# Nanobody design review: a YaeF/YiiX amidase

The target was a permuted papain-like amidase (YaeF/YiiX, C92 family) from Chitinibacteraceae: MEGQVKRLSVKAGAAALMACACFLLYSVWTSRDDPSAEGALYQAIQQNSLPNGALIFRRGKGTEAGAVVIAERNGLWSHVGLIASGPHGVTVIHAVPAEEEGKPDVVKEDSLEYFLAKERATNAAVMRVKGVGEKEAETVVKAARRMIGMPFGIHPDAADAKGEIYCTTLVETAWKTAGIALTNQRDIINMPFVGGAYLLPDTLAASELLVPVSSKHTME

The starting binder was a 124-residue nanobody: QVQLQESGGGLEQAGDSLRLSCAASGLTVKYYSMGWFRQAPGKEREFVAYISATSRYIYYTNSVKGRFTISRDNAKNTVYLQMNSLKPEDTAVYYCARVIGIPSGSGIPGAYYWGQGTQVTVSS

Structure prediction before any mutation:
């Protein structure tokens, strides 16, 4: 249907024709937005404000999608990480099983581009914690960085359990250092010997303290 | 290349004890949750025992609780299954694996790097 965008001259009423051309380019671009398109998710996410301490959720294809007391069917999100923004770019701190052979199952810090590569993510959303300033957010990022290297493990809540952490409890624990409990909700799993209270990504994403981030183009 | 090598199986009588070993290469076991699984003839592979990376979380299937003990020796890069009070129902090929998720009692999607297994046979 949309065959090509024609170049328009200023002399031919270019204002109206330029608006049509921009709409056509936008339409072509969005129809090319195949889930397998390289870099499309990363590019889309980068159009937003990505403040320190924000949560980034992804729906995965990889190893975390297979890590699975958690794969309640119909879940939107399989994984979550913590945004760290600095002068040298945006990274994600997250507790995740190894994403490359031979690497450990640990808390690590990846570039946003790596986190959102098409091998690892089909969808993503970024949520900020409402009502917090930059100092709280920096405290949270610092706390998450201190957890880098902790072993990954998915376990029910326990009063005496420490030393292993999974994606949701990493971000929850980091925010608790700023005095903020992201949610009081838990997912009760009734299974032999592994039953208990877990925090799944969809339940964390539903927190009333989380709101979508704004586009970078909201003001100036 | 990651490899897990099970050993220590054999023919035992009911009531005997046996220790299985799972030696790892290409991965450092202290960074992983590990598990033992077994497959009896004509049956699906089933969960037996789990130990978390820090050893703080240890789970067993109900039929082996109180008789089997999973442990690890990180200096030897090895995971063990001590099997006491063996029963003929324990007859199976035993496998170790890296476990990402929590074992459910059926074949577990998050178990990786399966070894070839070691046969345990318990006669009455």
């Amino acid at each position: 249907m949309e065959g090509q965008v024609k170049r328009l001259s200023v002399k031919a009423g270019a204002a109206a024709l330029m608006a049509c051309a921009c709409f056509l380019l936008y339409s072509v671009w969005t129809s090319r937005d195949d889930p397998s398109a390289e870099g499309a998710l990363y590019q889309a996410i980068q159009q937003n404000s990505l403040p320190n301490g924000a949560l980034i959720f992804r729906r995965g294809k990889g190893t975390e999608a297979g890590a699975v007391v958690i794969a309640e069917r119909n879940g939107l999100w399989s994984h979550v990480g913590l945004i760290a923004s600095g002068p040298h770019g945006v990274t994600v701190i997250h507790a995740v099983p190894a994403e490359e052979e031979g690497k450990p199952d640990v808390v690590k810090e990846d570039s946003l581009e790596y986190f959102l590569a098409k091998e690892r993510a089909t969808n993503a959303a970024v949520m900020r914690v409402k009502g917090v300033g930059e100092k709280e957010a920096e405290t949270v990022v610092k706390a998450a960085r201190r957890m880098i290297g902790m072993p990954f493990g998915i376990h029910p809540d326990a009063a005496d359990a420490k030393g292993e952490i999974y994606c949701t409890t990493l971000v929850e624990t980091a925010w608790k250092t700023a005095g903020i409990a992201l949610t009081n909700q838990r997912d009760i799993i009734n299974m032999p010997f592994v039953g208990g209270a877990y925090l799944l990504p969809d339940t964390l994403a539903a927190s009333e303290l989380l709101v979508p981030v704004s586009s970078k183009h909201t003001m100036e | 290349q990651v490899q897990l090598q099970e050993s220590g199986g054999g023919l035992e009588q009911a009531g005997d004890s046996l220790r299985l070993s799972c030696a790892a290469s290409g991965l450092t076991v202290k960074y992983y949750s590990m598990g033992w699984f077994r497959q009896a003839p004509g049956k699906e592979r089933e969960f037996v025992a789990y130990i978390s990376a820090t050893s703080r979380y240890i789970y067993y299937t109900n039929s082996v609780k109180g008789r089997f003990t999973i442990s690890r020796d990180n200096a030897k890069n090895t995971v063990y299954l001590q099997m006491n009070s063996l029963k003929p129902e324990d007859t199976a090929v035993y496998y170790c694996a890296r476990v990402i998720g929590i074992p459910s009692g059926s074949g577990i999607p998050g178990a990786y790097y399966w070894g070839q297994g070691t046969q345990v046979t318990v006669s009455s």

The site consisted mostly of loops. CDR1 lay against target Lys103 to Asp105, CDR2 met target His155, Lys162 and Glu164, and CDR3 reached target Asp105 and a hydrophobic patch around Ile154, Val194 and Tyr198.

Numbering is sequential along each chain, rather than by an antibody scheme. Edited residues are the binder's, and their contact partners the target's. Each variant was built on and compared with the best design so far, called the template. All structures, gains, losses and ties were computational estimates, not measurements.

## Isoleucine 102 to leucine, tyrosine 113 to leucine

In CDR3, Ile102 rested against Val69, Ile154, Val194 and Tyr198, while Tyr113 grazed Glu101 and Gly102. The edits left predicted binding about as it was, and neither was kept. Leu102 retained Ile154 and Tyr198, and Leu113 made no lasting contact, suggesting some tolerance at both positions.

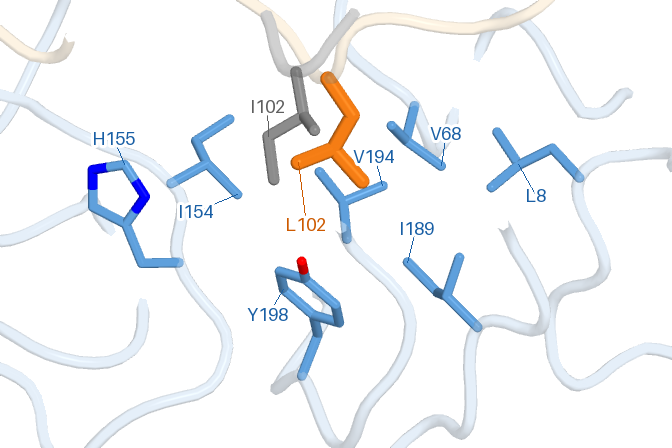
Isoleucine 102 (gray) to leucine (orange), with target Ile154, Val194 and Tyr198 (blue). In every panel, a dashed line is a polar contact in that particular model; the text counts only contacts that most of the models share.

## Alanine 53 to glycine, arginine 98 to tyrosine

Ala53 in CDR2 touched Pro151 and hydrogen-bonded through its backbone to Glu164; Arg98 in CDR3 formed a salt bridge with Asp105. Incorporating both edits was predicted to reduce affinity sharply. No reliable pose emerged. Losing the charge pair or loosening CDR2 could have been responsible.

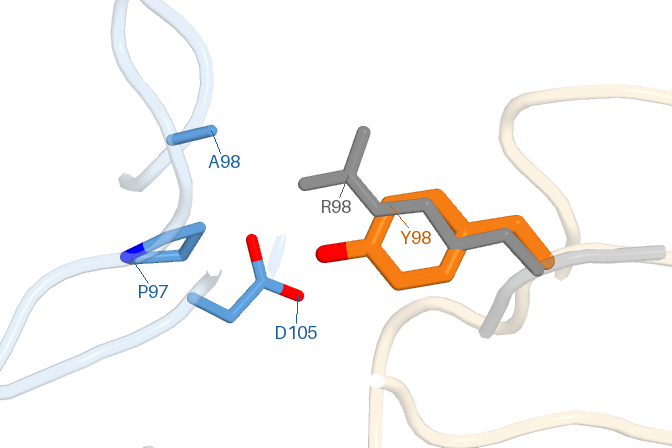
Arginine 98 to tyrosine, laid onto the template's pose near target Pro97 and Asp105.

## Serine 52 to glycine

Ser52 in CDR2 hydrogen-bonded to Glu164. In the model, the glycine variant seemed to bind more strongly, and it became the template. Gly52 only brushed Glu164, but binder Tyr57 gained contact with target Lys162, and binder Tyr59 packed against and hydrogen-bonded to target His155. Removing the side chain may have let CDR2 settle more snugly.

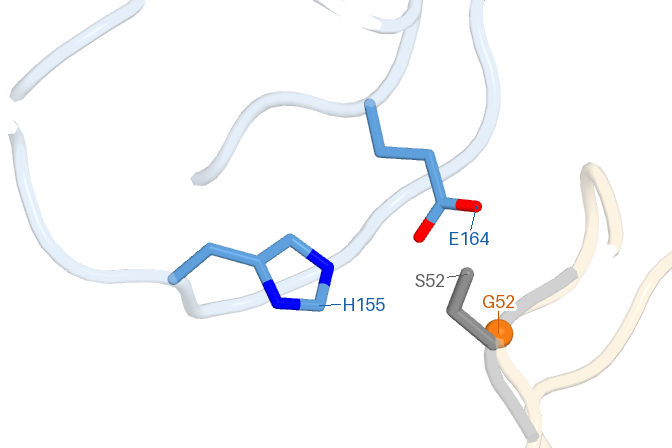
Serine 52 to glycine, with target His155 and Glu164.

## Glycine 52 to serine, tyrosine 59 to tryptophan, isoleucine 100 to phenylalanine

Gly52 lay beside Glu164, Tyr59 in CDR2 engaged His155 and Val194, and Ile100 in CDR3 touched Pro97. The edits greatly weakened computed binding, leaving no dependable pose. Restoring serine undid the earlier gain, although the two larger aromatics may also have contributed.

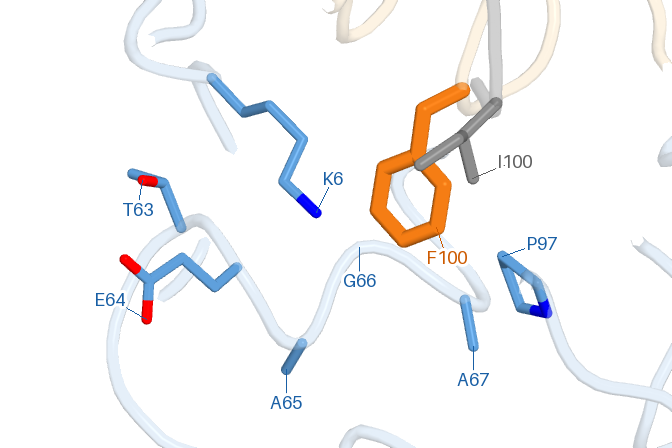
Isoleucine 100 to phenylalanine, laid onto the template's pose near target Ala67 and Pro97.

## Alanine 53 to threonine, tyrosine 57 to asparagine, arginine 98 to lysine

Ala53 met Pro151 and Glu164, Tyr57 in CDR2 covered His155, Lys162 and Glu164, and Arg98 paired with Asp105. The variant was predicted to associate far less readily than the template and could not be placed reliably. Keeping a positive charge at position 98 was evidently insufficient in this combination.

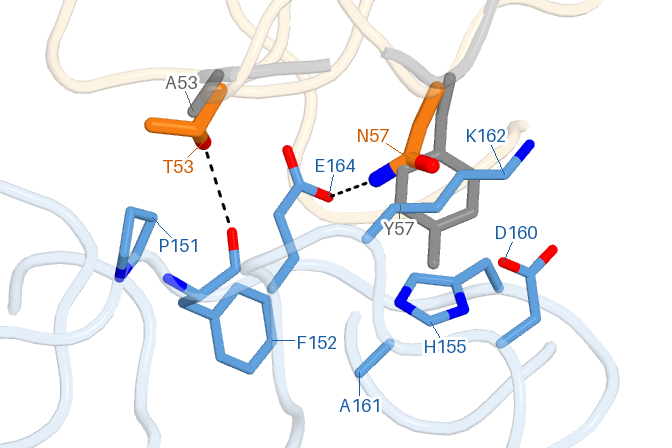
Tyrosine 57 to asparagine and alanine 53 to threonine, with target Pro151, His155 and Glu164.

## Glycine 52 to isoleucine, glycine 105 to serine

Gly52 skimmed Glu164, and Gly105 in CDR3 skimmed Phe193. These edits severely weakened predicted binding, and the pose was uncertain. A branched side chain plausibly crowded position 52, where even serine had fared worse than glycine, but that edit was not isolated.

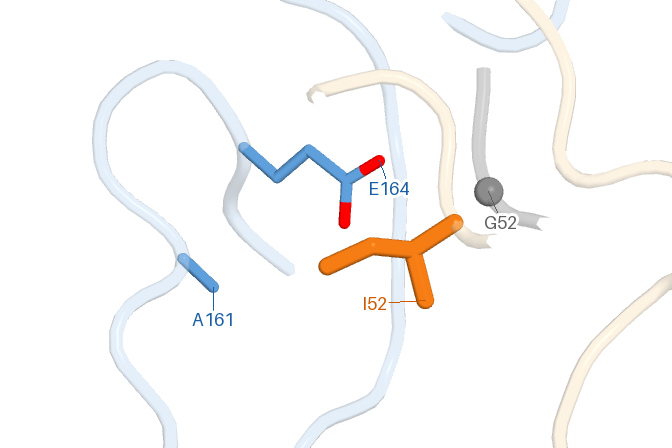
Glycine 52 to isoleucine, with target Ala161 and Glu164.

## Tyrosine 59 to tryptophan

Tyr59 hydrogen-bonded to His155 and leaned on both it and Val194. Incorporating tryptophan was expected to reduce affinity, so the template stood. Trp59 instead contacted Phe193 and hydrogen-bonded to its backbone. Binder Arg56 gained a salt bridge to target Asp160, but binder Tyr50 lost target His155, and binder Tyr57 exchanged target Lys162 and Glu164 for Pro156. The larger ring apparently disturbed its aromatic neighbours in this template.

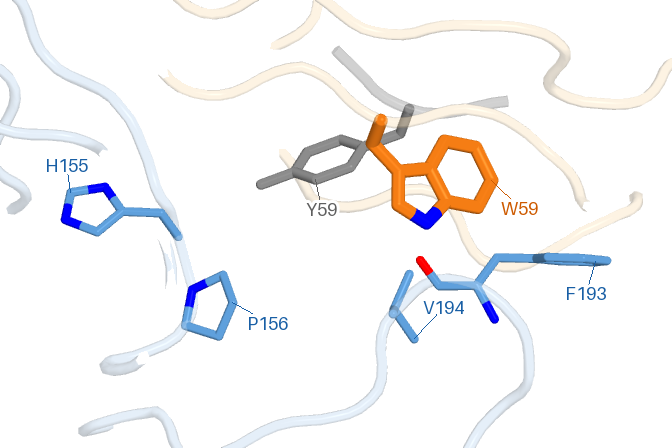
Tyrosine 59 to tryptophan, with target His155, Phe193 and Val194.

## Tyrosine 31 to phenylalanine, tyrosine 57 to valine, isoleucine 102 to leucine

Tyr31 in CDR1 lay on Pro104 and shared a backbone hydrogen bond with Asp105. Tyr57 covered His155, Lys162 and Glu164, while Ile102 met Ile70 and the hydrophobic patch. The modelled variant appeared to bind more strongly and became the template.

Phe31 kept only Pro104, Val57 touched His155 and Ala161, and Leu102 held the patch, trading Ile70 for Met191. Binder Arg56 gained a salt bridge to target Asp160, while binder Tyr59 lost target His155. The smaller Val57 may have eased that charge pairing, though no single edit could be credited.

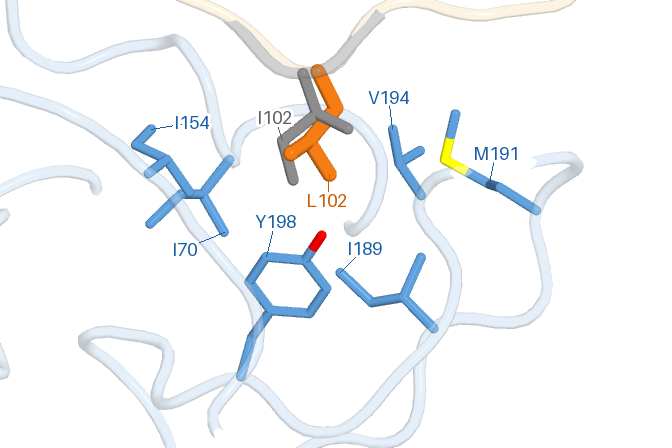
Isoleucine 102 to leucine, with target Ile154, Met191, Val194 and Tyr198.

## Lysine 30 to aspartate, serine 104 to aspartate

Lys30 in CDR1 lightly touched Pro151, as Ser104 in CDR3 did Met191 and Phe193. The aspartates greatly weakened predicted binding, with no trustworthy pose. Carboxylates beside these nonpolar residues may have been costly to strip of water.

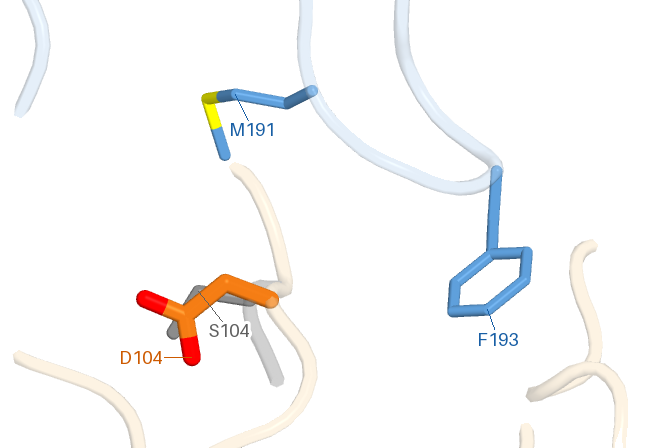
Serine 104 to aspartate, with target Met191 and Phe193.

## Glycine 52 to serine, arginine 56 to glutamine, isoleucine 100 to phenylalanine

Gly52 grazed Glu164, Arg56 in CDR2 paired with Asp160 and lay along Lys162, and Ile100 touched Pro97. The variant was computed to associate less readily than the template. Ser52 regained its Glu164 hydrogen bond, Gln56 bonded to the Lys162 backbone, and Phe100 kept Pro97. These contacts apparently did not offset losing the salt bridge and a hydrogen bond from binder Tyr112 to the target's Thr63 backbone.

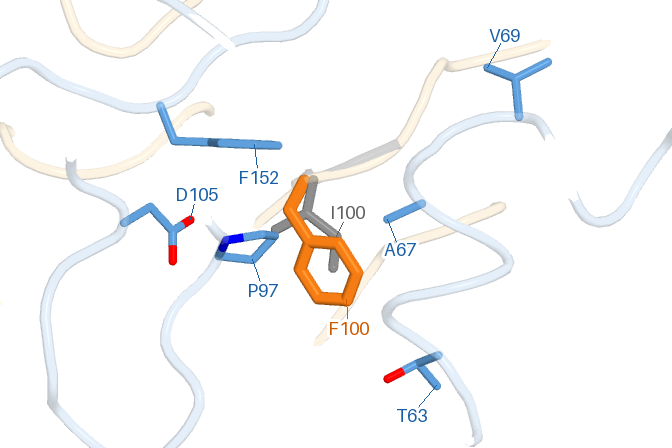
Isoleucine 100 to phenylalanine, with target Thr63, Pro97 and Phe152.

## Tyrosine 32 to glycine, serine 55 to tyrosine

Tyr32 in CDR1 hydrogen-bonded to the Lys103 backbone and rested on Pro104 and Asp105; Ser55 in CDR2 just reached Glu164. The pair of edits sharply weakened modelled binding and gave no credible pose. Losing the Tyr32 ring was a likely cause, although bulk at position 55 could also have mattered.

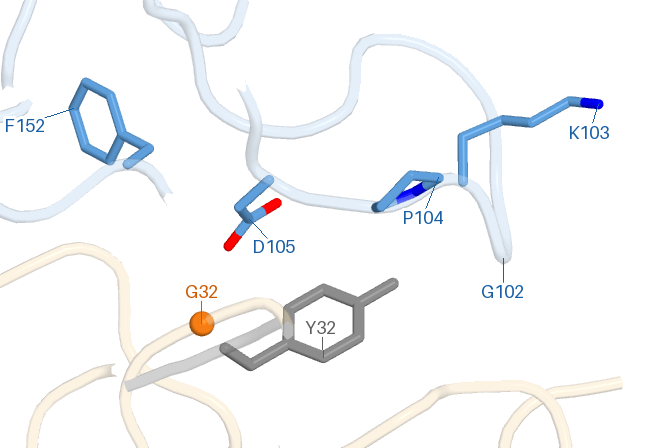
Tyrosine 32 to glycine, laid onto the template's pose near target Lys103, Pro104 and Asp105.

## Arginine 56 to glutamine, isoleucine 100 to phenylalanine, tyrosine 113 to asparagine

Arg56 engaged Asp160 and Lys162, Ile100 met Pro97, and Tyr113 brushed Glu101 and Gly102. Incorporating these edits was predicted to reduce affinity greatly. The pose was unresolved, but glutamine's inability to form a salt bridge offered one explanation.

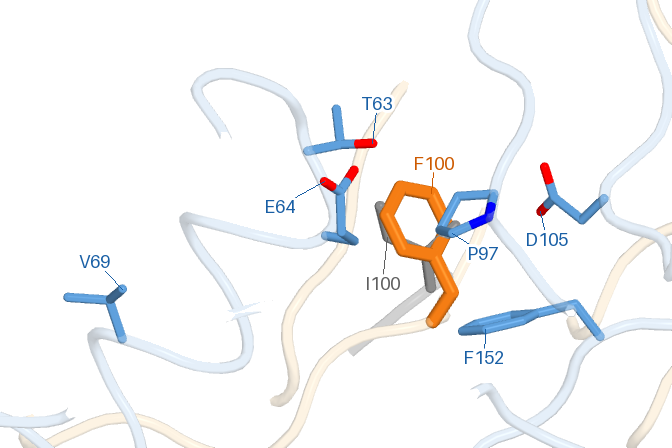
Isoleucine 100 to phenylalanine, with target Val69, Pro97 and Asp105.

## Tyrosine 59 to tryptophan, tyrosine 113 to asparagine

Tyr59 now touched only Val194, and Tyr113 still skimmed Glu101 and Gly102. By prediction, this variant seemed to bind more strongly, and it became the template. Trp59 spread across His155, Pro156 and Val194, while Asn113 had no stable partner. Binder Tyr50 gained a hydrogen bond to target His155, and binder Tyr112 lost its bond to target Thr63.

Tryptophan had fared worse alongside binder Tyr57, so Val57 may have made room for it. The other template changes and Asn113 could not be excluded.

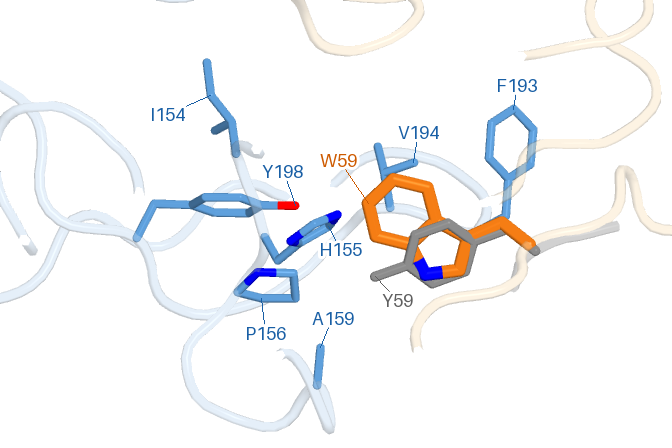
Tyrosine 59 to tryptophan, with target His155, Pro156 and Val194.

## Arginine 56 to glutamine

Arg56 still bridged to Asp160 and touched Lys162. This edit alone greatly weakened predicted binding, leaving no reliable pose. That pointed to the salt bridge's importance, although the contacts did not establish why the earlier combination with Ser52 and Phe100 had suffered less.

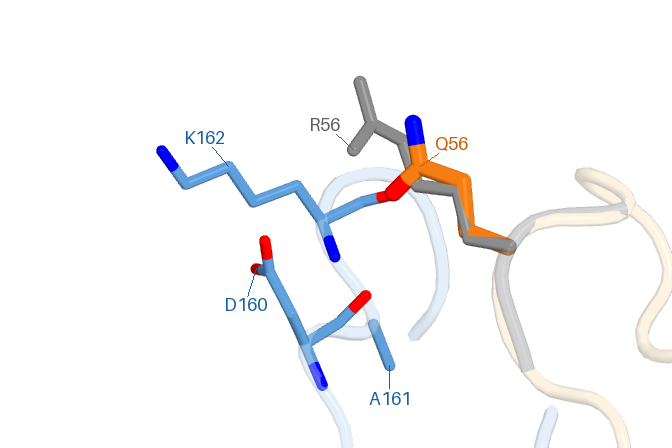
Arginine 56 to glutamine, with target Asp160 and Lys162.

## Phenylalanine 31 to histidine, threonine 54 to valine

Phe31 lay on Pro104. Thr54 in CDR2 touched Gly163 and hydrogen-bonded to Glu164 through both backbone and side chain. The variant was expected to associate far less readily than the template, and its placement was uncertain. Valine lacks threonine's hydroxyl and histidine is more polar than phenylalanine, so either edit could have hurt.

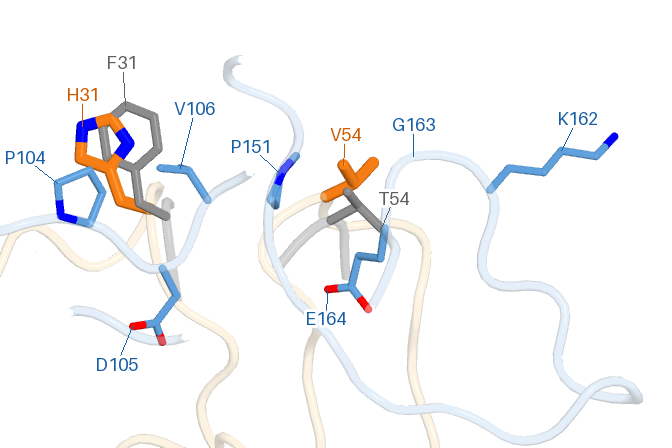
Threonine 54 to valine and phenylalanine 31 to histidine, with target Pro104, Gly163 and Glu164.

## The final design

The best design carried Phe31, Gly52, Val57, Trp59, Leu102 and Asn113: QVQLQESGGGLEQAGDSLRLSCAASGLTVKFYSMGWFRQAPGKEREFVAYIGATSRVIWYTNSVKGRFTISRDNAKNTVYLQMNSLKPEDTAVYYCARVIGLPSGSGIPGAYNWGQGTQVTVSS

It was predicted to bind far better than the starting nanobody, with a confidently modelled interface.

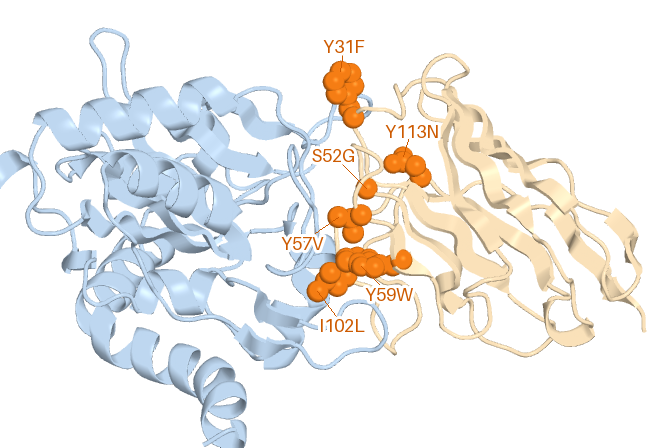
The final complex, with the target pale blue, the binder pale orange and the changed side chains as orange spheres.

## What the target wants

The predictions favored partners for the target's acidic residues: binder Arg56 for Asp160, Thr54 and the CDR2 backbone for Glu164, and Arg98 for Asp105. Of these, only Arg56 was edited alone. They also favored aromatics at binder positions 31 and 32 against target Pro104, and aliphatic side chains at 100 and 102 against target Pro97 and the hydrophobic patch. Near target His155, the preferred binder arrangement was glycine at 52, with tryptophan at 59 accompanied by valine at 57.

The clearest things to avoid were glutamine at binder position 56, a side chain at 52, and Trp59 alongside Tyr57. Combined edits also argued, less directly, against Phe100, aspartates at 30 and 104, and replacing binder Tyr32, Ala53, Thr54 or Arg98.